Engineer: A tyrosine sits amid the helices of this site, with greasy side chains on one side and glutamates on the other. It belongs to a HigA family addiction module antidote protein from the Terrabacteria group, possibly a single domain of it. The binder is a nanobody, numbered sequentially rather than by an antibody scheme.

Target: MNIMANIRRFHPGMYIKETLEAMEMTAREFSARTGIYERTLSAIINGNEDITFDIAYKLSLYFYNSVNYWTNLQNQYNLYTYEIESEKEL

Starting binder: QVQLVESGGGLVQPGGSLRLSCVDSRSLFIFGIRNWYRQAPGKERELVAALFGLRNTDYADSVKGRFTISRDNAKNTVYLQMRDLKPEDTAVYYCNLVFLVGPEEDPWGQGTQVTVSS

Predicted structure:
């Protein structure tokens, strides 16, 4: 089992969605607290939109972690999906 | 102060069951992977089960179908349910939190001993 390989297969929005669920916090409340628009937040949570620098900054302020934490997590997911798609192009 | 406390180990016969517990007093705001590792005498510590967020799991091949990782958010507890135990499962079991990216994993606790013998 390779824990780092498994980390990469999940869009970062999955962790955000599950954290909000565990906190019993609505997307609307999280949107208000972070300044991330509800529509953007919903797209990220569903894996349909990347975490941009602007979003990473807002998340980092709320969670007291670095901007790079979020951008690196997104980049690892994007690299993983690129590698999977490249393996199919034969 | 973060403190992971493992419990629930013991002596059990082959084919038996145990449920290990890992209490983490931290809130659920920490993004990460909750894990169970084990270390048998004279061997390296090995990853046994991982819980990514609330529900997504993965297991070492040697325990698939026999072990189940889960969590109870109300109790801040992560479980490892072990069934059909074998002598080769004998080890000290540790839980920890691995951050998804960035600085640190938690320091190791004392663990909980599981001994499978007749």
């Amino acid at each position: 089992m390779n824990i780092m390989a498994n980390i990469r297969r999940f869009h970062p929005g999955m962790y955000i969605k599950e954290t909000l669920e565990a906190m019993e916090m609505t997307a609307r409340e999280f949107s208000a607290r972070t300044g991330i628009y509800e529509r953007t937040l919903s797209a990220i949570i569903n894996g349909n939109e990347d975490i941009t620098f602007d979003i990473a900054y807002k998340l980092s302020l709320y969670f007291y972690n670095s901007v790079n934490y979020w951008t690196n997590l997104q980049n690892q997911y994007n690299l993983y999906t690129y590698e999977i798609e490249s393996e199919k192009e034969l | 102060q973060v403190q992971l406390v493992e419990s629930g180990g013991g002596l059990v016969q082959p084919g038996g069951s145990l449920r290990l517990s890992c209490v983490d007093s931290r809130s659920l705001f920490i993004f990460g992977i909750r894990n169970w590792y084990r270390q048998a005498p004279g061997k390296e510590r090995e990853l046994v089960a991982a819980l990514f967020g609330l529900r997504n799991t993965d297991y070492a091949d040697s325990v698939k179908g026999r072990f189940t990782i889960s969590r109870d958010n109300a109790k801040n507890t992560v479980y490892l349910q072990m069934r059909d135990l074998k002598p080769e499962d004998t080890a000290v079991y540790y839980c920890n939190l691995v951050f998804l990216v960035g600085p640190e994993e938690d320091p190791w606790g004392q663990g909980t001993q599981v001994t499978v013998s007749s």

Analyst: That tyrosine is the target's Y15, and the binder's F31 and L100 both start against it. Every structure and outcome here is a computed estimate, with nothing measured.

Engineer: Is F31->L/G53->F predicted to improve on the starting design, our baseline?

Analyst: No, it is a predicted step backward, with no reliable pose. In CDR1, F31 nestles among target Y15, T19, F63, Y69 and W70, while G53 in CDR2 only grazes target Y15 and E18. A ring may not fit where glycine sits, but either edit could be responsible.

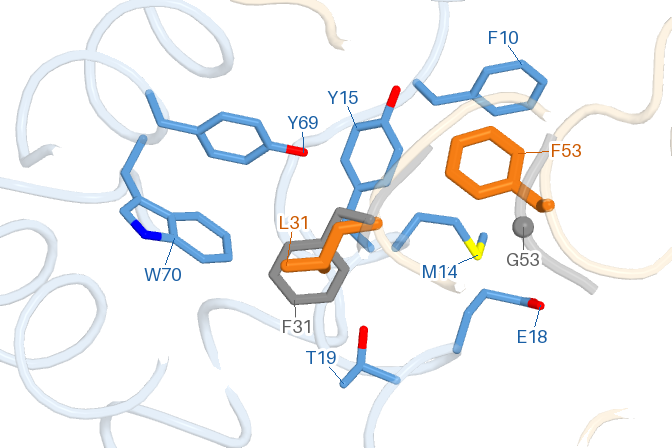
F31->L/G53->F near target Y15, E18, Y69 and W70, with old side chains gray, new ones orange and target residues blue. Dashes in these pictures mark polar contacts in a single prediction; the text goes by what most predictions agree on, which may be fewer bonds.

Engineer: How would L54->K/L100->R change engagement with the target?

Analyst: It weakens predicted engagement, and the placement becomes uncertain. L54 in CDR2 lies against target E18, E21 and A22, and L100 in CDR3 against target I7, Y15 and L73. Arginine plausibly puts a charge where the surface favors hydrocarbon.

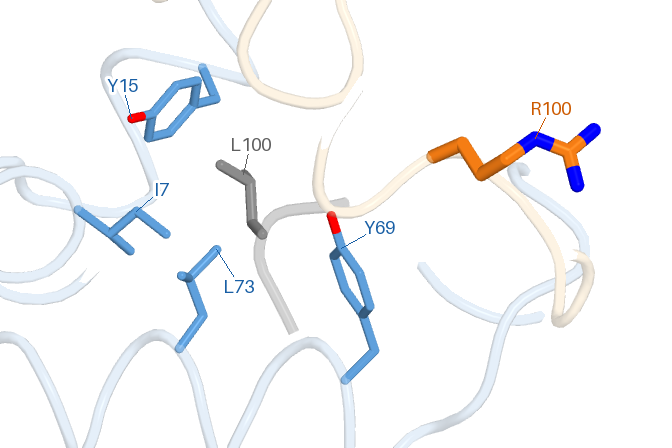
L100->R laid onto the earlier design's pose, beside target I7, Y15, Y69 and L73.

Engineer: What's Y59->G/L100->S likely to do to binding?

Analyst: Likely diminish it, and no dependable pose emerges. Y59 in CDR2 hardly reaches target M1. Serine is probably too small and polar to replace leucine's packing, though glycine could also loosen the binder's backbone.

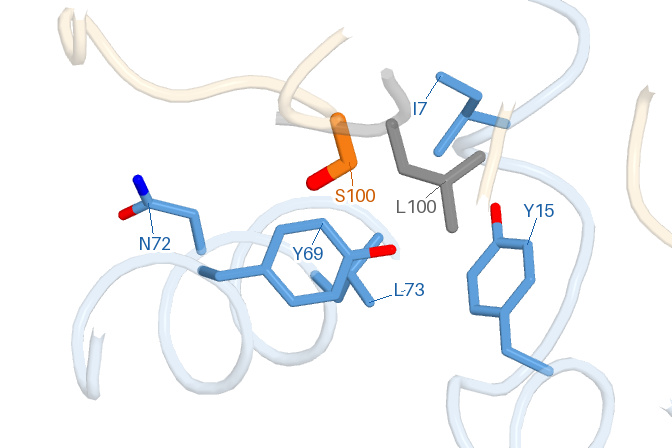
L100->S beside target I7, Y15 and L73.

Engineer: Does D58->R/L100->W give better predicted affinity than the baseline?

Analyst: No, poorer predicted affinity, again without a settled pose. D58 in CDR2 touches target M1 and hydrogen-bonds to target N6. Arginine reverses its charge and adds length, while tryptophan may be too big for the leucine's place.

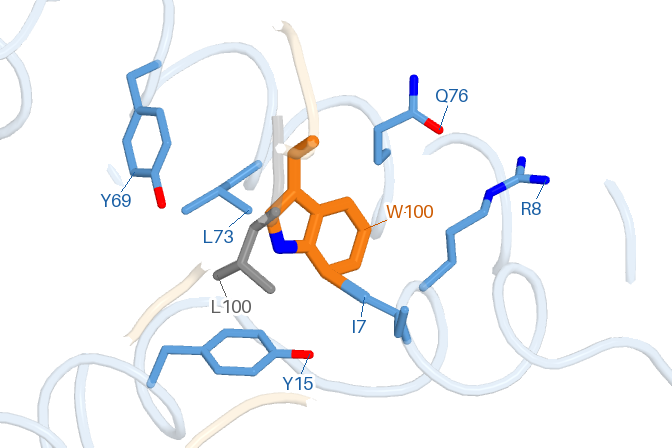
L100->W among target I7, Y15, L73 and Q76.

Engineer: Does F31->L/F52->I tend to improve or spoil binding?

Analyst: It improves predicted binding by a large margin and becomes the baseline. L31 releases target Y15 but keeps the other neighbors. In CDR2, I52 gives up target I3 and N6, retains I7 and F10, and reaches Y15. The pose shifts, bringing binder I33 onto target Y15 and binder F99 onto target M4. Trimming both rings may let the loops settle closer, although neither edit is isolated.

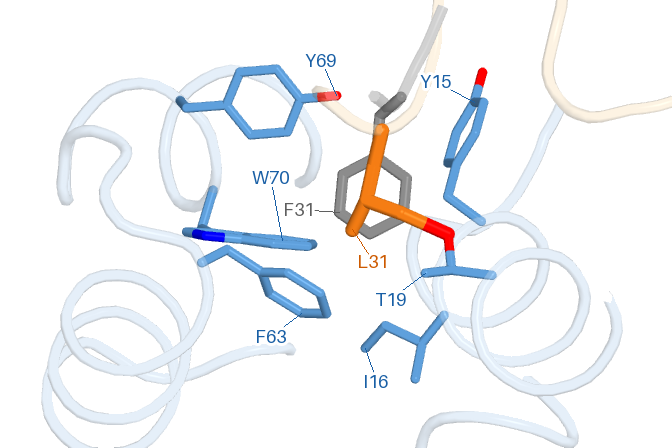
F31->L among target Y15, T19, F63, Y69 and W70.

Engineer: Is I52->R/Y59->M predicted to be an improvement?

Analyst: No, it is a big predicted step backward, with no trustworthy pose. Y59 merely brushes target I3, whereas I52 sits against target I7, F10 and Y15. Burying a charge there is the likelier problem.

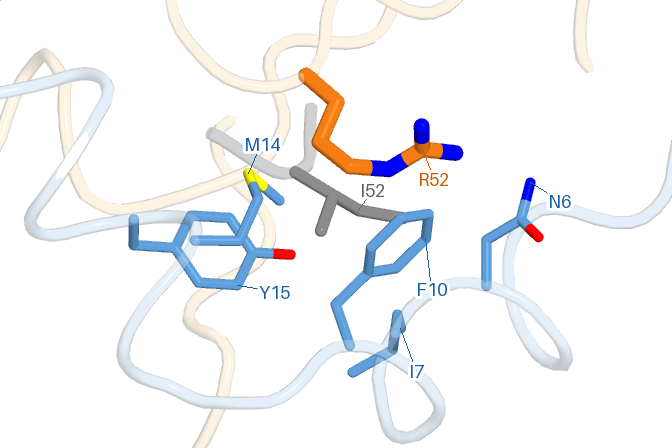
I52->R beside target I7, F10 and Y15.

Engineer: How would L28->P/L54->K change engagement?

Analyst: Modelled engagement weakens. Position 28 in CDR1 skims target F63 and Y64 either way. K54 keeps the backbone hydrogen bond to target E18, leaves A22 and forms a salt bridge with E21, but binder R55 loses its own bridge to that glutamate. The lysine seems to displace an existing partner, so the new bridge may add nothing.

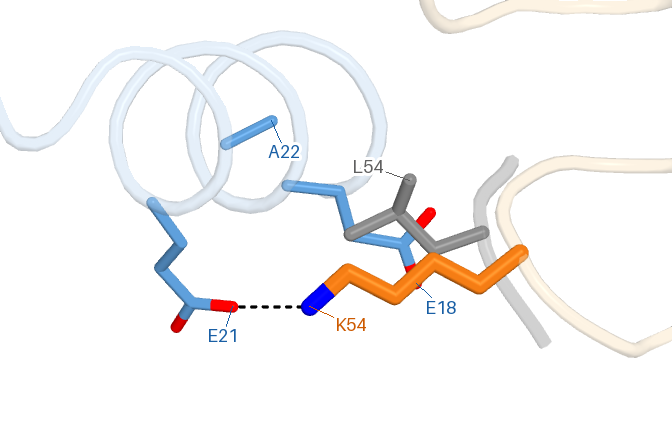
L54->K beside target E18, E21 and A22.

Engineer: What's Y59->H/L100->M likely to do?

Analyst: Likely nothing, so the baseline stays. Position 59 remains peripheral. M100 preserves the backbone hydrogen bond to target N72 and the packing on L73, trading Y69 for Q76. A flexible hydrophobic chain appears to be a fair substitute.

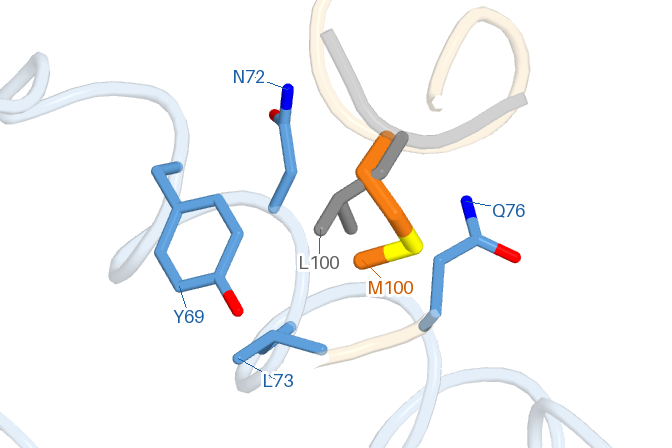
L100->M beside target Y69, N72, L73 and Q76.

Engineer: Does L54->K/N56->K give better predicted affinity?

Analyst: No, much poorer predicted affinity, and the pose is unresolved. N56 in CDR2 normally rests on target F10. Lysines on both sides of binder R55 may crowd the loop with positive charge, even with target glutamates nearby.

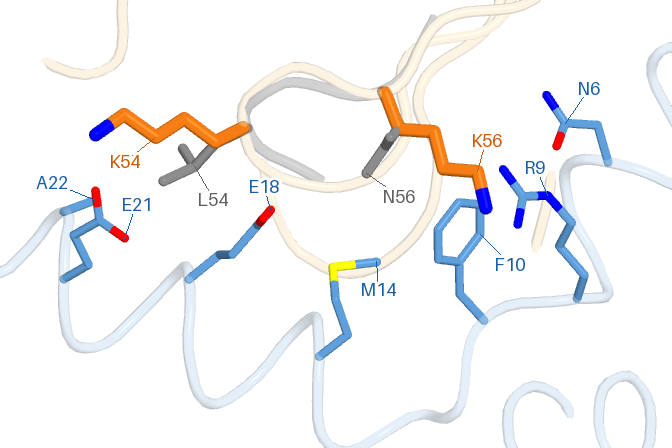
L54->K/N56->K laid onto the earlier design's pose, near target F10, E18 and E21.

Engineer: Does T57->D/V101->D tend to improve or spoil binding?

Analyst: It tends to spoil it in the prediction. Position 57 in CDR2 loses its faint touch on target N6. In CDR3, D101 stays on target Y69 and adds a hydrogen bond to S66. But the pose moves, and binder L31, I33 and I52 lose target T19, Y15 and I7, respectively. The polar gain apparently cannot repay that central packing.

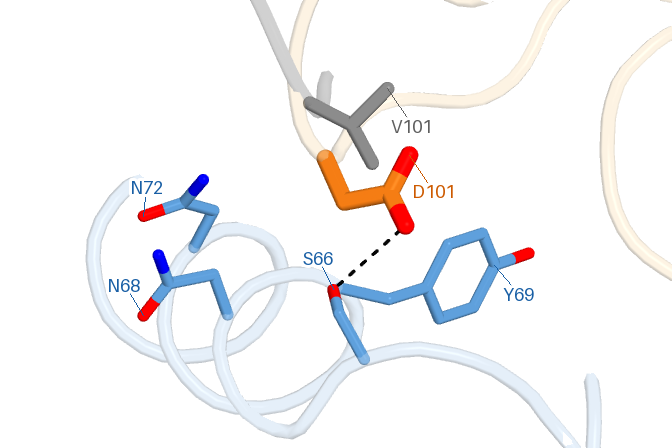
V101->D beside target S66 and Y69.

Engineer: Is N35->D/R55->H predicted to beat the baseline?

Analyst: No, it is predicted to fall far behind. D35, in CDR1, goes from grazing target I7 to a salt bridge with R8. H55, shorter and mostly neutral, leans on target E18 and lacks arginine's bridge to E21. The binder shifts, and despite new hydrogen bonds its L31, L47 and I52 lose target T19, I3 and I7. Either edit could drive that shift.

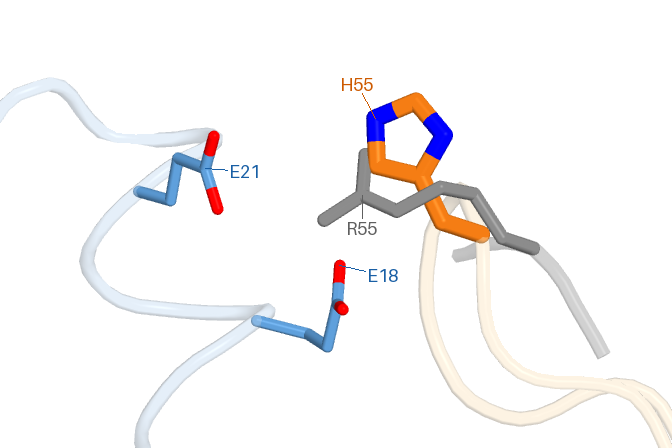
R55->H beside target E18 and E21.

Engineer: How would I33->L/G53->D change engagement?

Analyst: It weakens predicted engagement sharply. L33 in CDR1 keeps target Y15 but swaps I7 for Y69. D53 reaches target M14 and brings a negative charge close to E18, which probably repels it. Binder I52 also comes off target I7 and Y15.

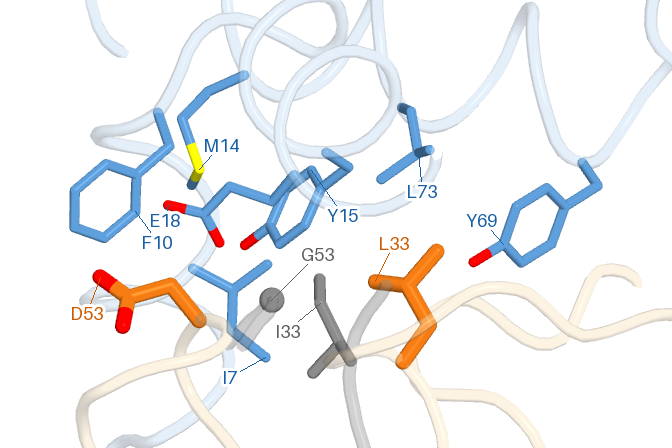
I33->L/G53->D near target I7, M14, Y15, E18 and Y69.

Engineer: What's T57->A/L100->F likely to do?

Analyst: Likely little or nothing, and neither edit is kept. A57 has no lasting contact. F100 holds the backbone bond to target N72 and the packing on L73, leaving Y69 for M4, I7 and Q76. The ring seems to fit, but its wider reach brings no predicted gain.

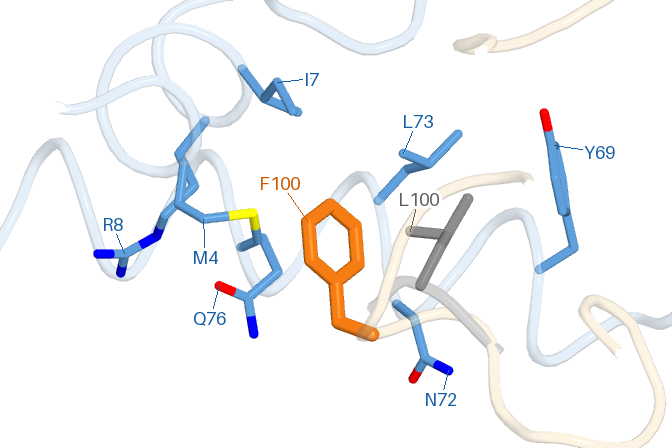
L100->F among target M4, I7, N72, L73 and Q76.

Engineer: Does L31->I/D58->S give better predicted affinity?

Analyst: Yes, better predicted affinity, and both edits enter the baseline. I31 leaves target F63, Y69 and W70 to lie along E18, T19 and A22, with a backbone hydrogen bond to T19. S58 stays against target I3 and N6, though the hydrogen bond to N6 is absent in this pose. Isoleucine's branching may seat the loop against the helix, or shedding a charge beside target I3 may help.

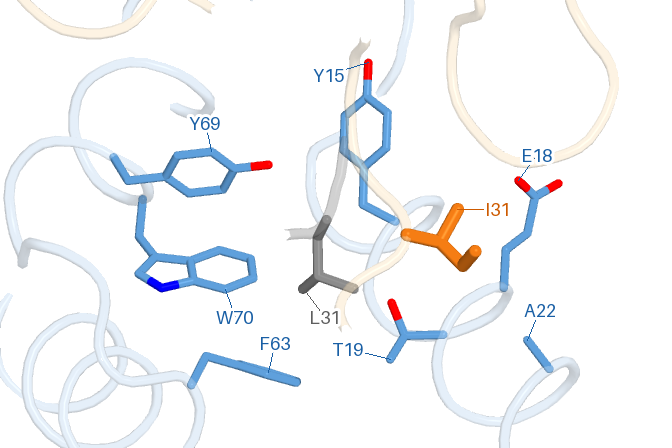
L31->I with target E18, T19, A22, F63, Y69 and W70.

Engineer: Does F29->M/F99->W tend to improve or spoil binding?

Analyst: It tends to improve modelled binding, so this is the new baseline. Position 29 in CDR1 moves from target A22 to M23. In CDR3, W99 retains target M4 and I7 while dropping R8 and Q76, and binder L100 gains packing on target N72. Both new side chains suit their nonpolar partners, but the contacts don't clearly explain the gain.

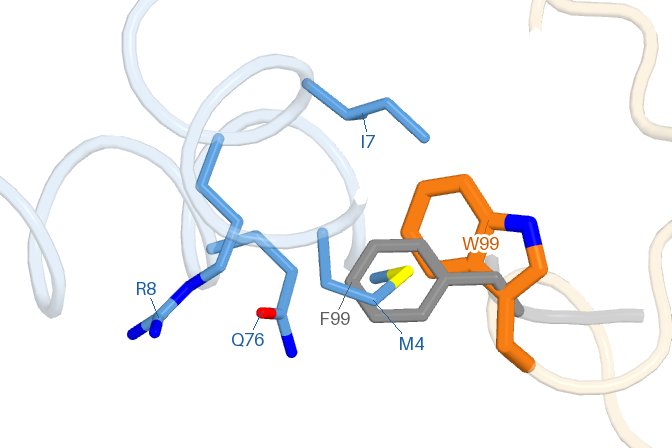
F99->W near target M4, I7, R8 and Q76.

Engineer: Is L54->K/L100->P predicted to be an improvement?

Analyst: No, a predicted step backward. K54 again pairs with target E21, and binder R55 loses its bridges to both E18 and E21. P100 abandons target Y69, N72 and L73 and just skims M4. Proline has no backbone NH and restricts the loop, which may explain why the hydrogen bond to N72 disappears.

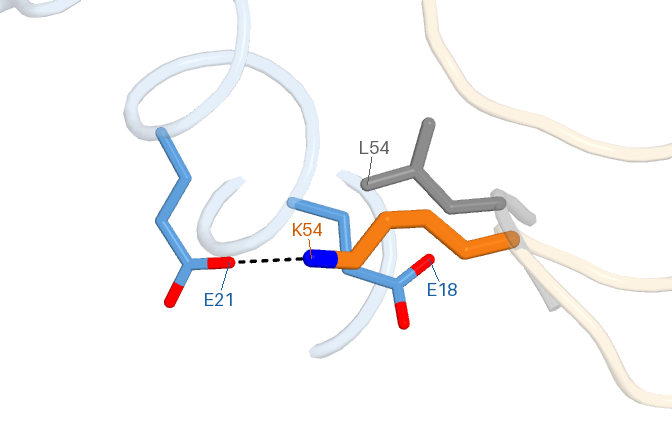
L54->K beside target E18 and E21.

Engineer: How would G53->S/L100->V change engagement?

Analyst: Predicted engagement weakens greatly. S53 presses on target M14, where glycine makes only light contact. V100 loses the packing on target Y69, N72 and L73, along with the backbone bond, and scarcely reaches Q76. Valine is probably too short, and position 53 may have little room for any side chain.

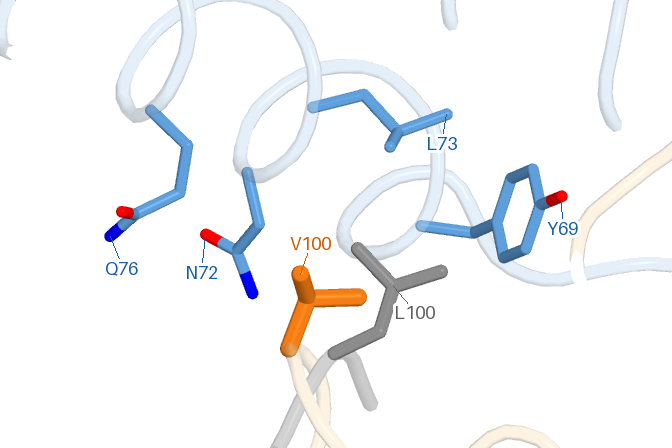
L100->V near target Y69, N72, L73 and Q76.

Engineer: What's S58->L/Y59->W likely to do to binding?

Analyst: Likely diminish it. In the current baseline S58 does hydrogen-bond to target N6. Leucine cannot make that side-chain bond, though it adds packing on target I7, and W59 stays at the fringe near target I3. The small polar residue may suit this spot better, but the tryptophan could share the blame.

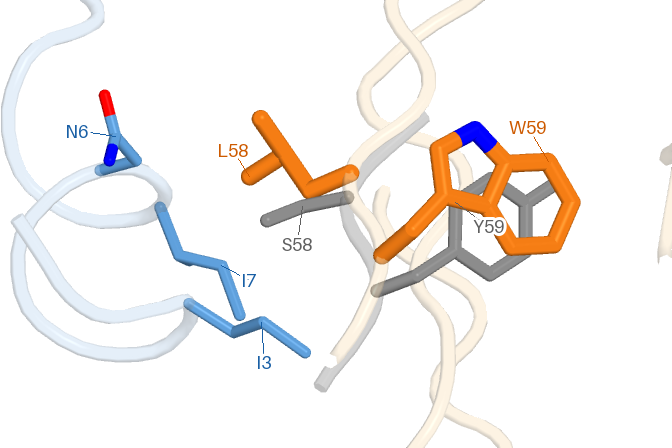
S58->L/Y59->W beside target I3, N6 and I7.

Engineer: Does I33->Y/L54->N give better predicted affinity?

Analyst: No, far poorer predicted affinity. Y33 keeps target I7 but loses Y15. N54 retains the backbone bond to target E18 without leucine's packing on E18 and E21. Binder R55 also loses its bridge to target E21, and binder S58 its bond to target N6. Tyrosine may be too bulky here, and asparagine may support the loop poorly.

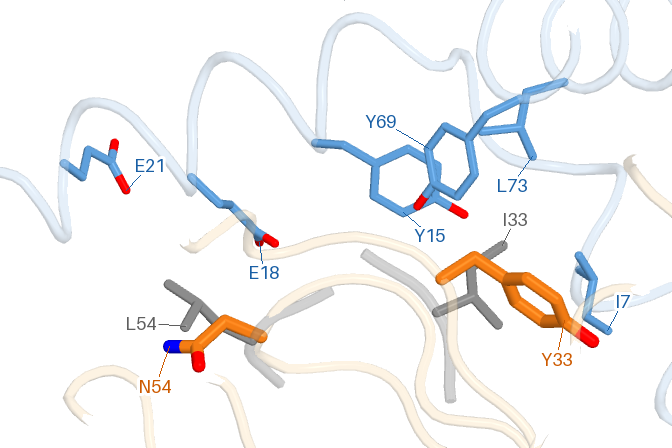
I33->Y/L54->N near target I7, Y15, E18 and E21.

Engineer: Which design comes out best overall?

Analyst: The one carrying F29->M/F31->I/F52->I/D58->S/F99->W relative to the start. It is predicted to bind far better, and its modelled interface is confident.

Final binder: QVQLVESGGGLVQPGGSLRLSCVDSRSLMIIGIRNWYRQAPGKERELVAALIGLRNTSYADSVKGRFTISRDNAKNTVYLQMRDLKPEDTAVYYCNLVWLVGPEEDPWGQGTQVTVSS

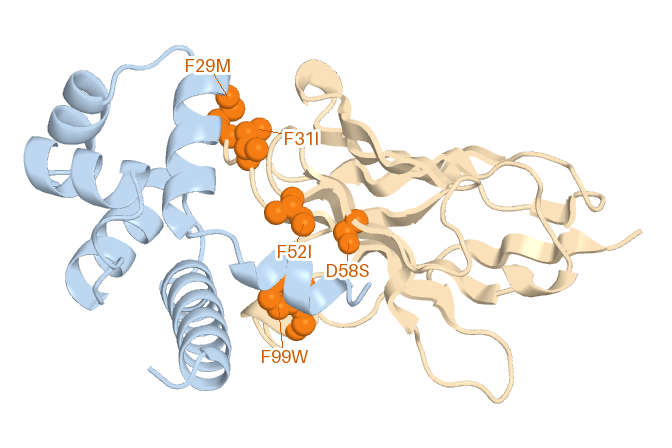
The whole final complex, with the target pale blue, the binder pale orange and side chains that differ from the start as orange spheres.

Engineer: What does this target want from a binder?

Analyst: The predictions favor compact hydrophobic side chains around target I7, F10 and Y15, supplied by binder I33 and I52. Binder I31 lies along the helix at target T19, while M29 and W99 cover target M23 and M4. Position 100 suits leucine, methionine or phenylalanine, each packing on target L73 and keeping a backbone bond to N72. At target E18 and E21, the favored arrangement is binder L54 for packing and R55 for charge, with a small polar S58 over at target N6.

They disfavor a charge at binder position 52, any of the side chains tried at 53, lysine or asparagine at 54, and short, charged or oversized residues at 100. Since the edits come in pairs, these assignments are inferences. The recurring pattern is that a new salt bridge or hydrogen bond brings no predicted benefit when it displaces an existing one or comes with lost central packing.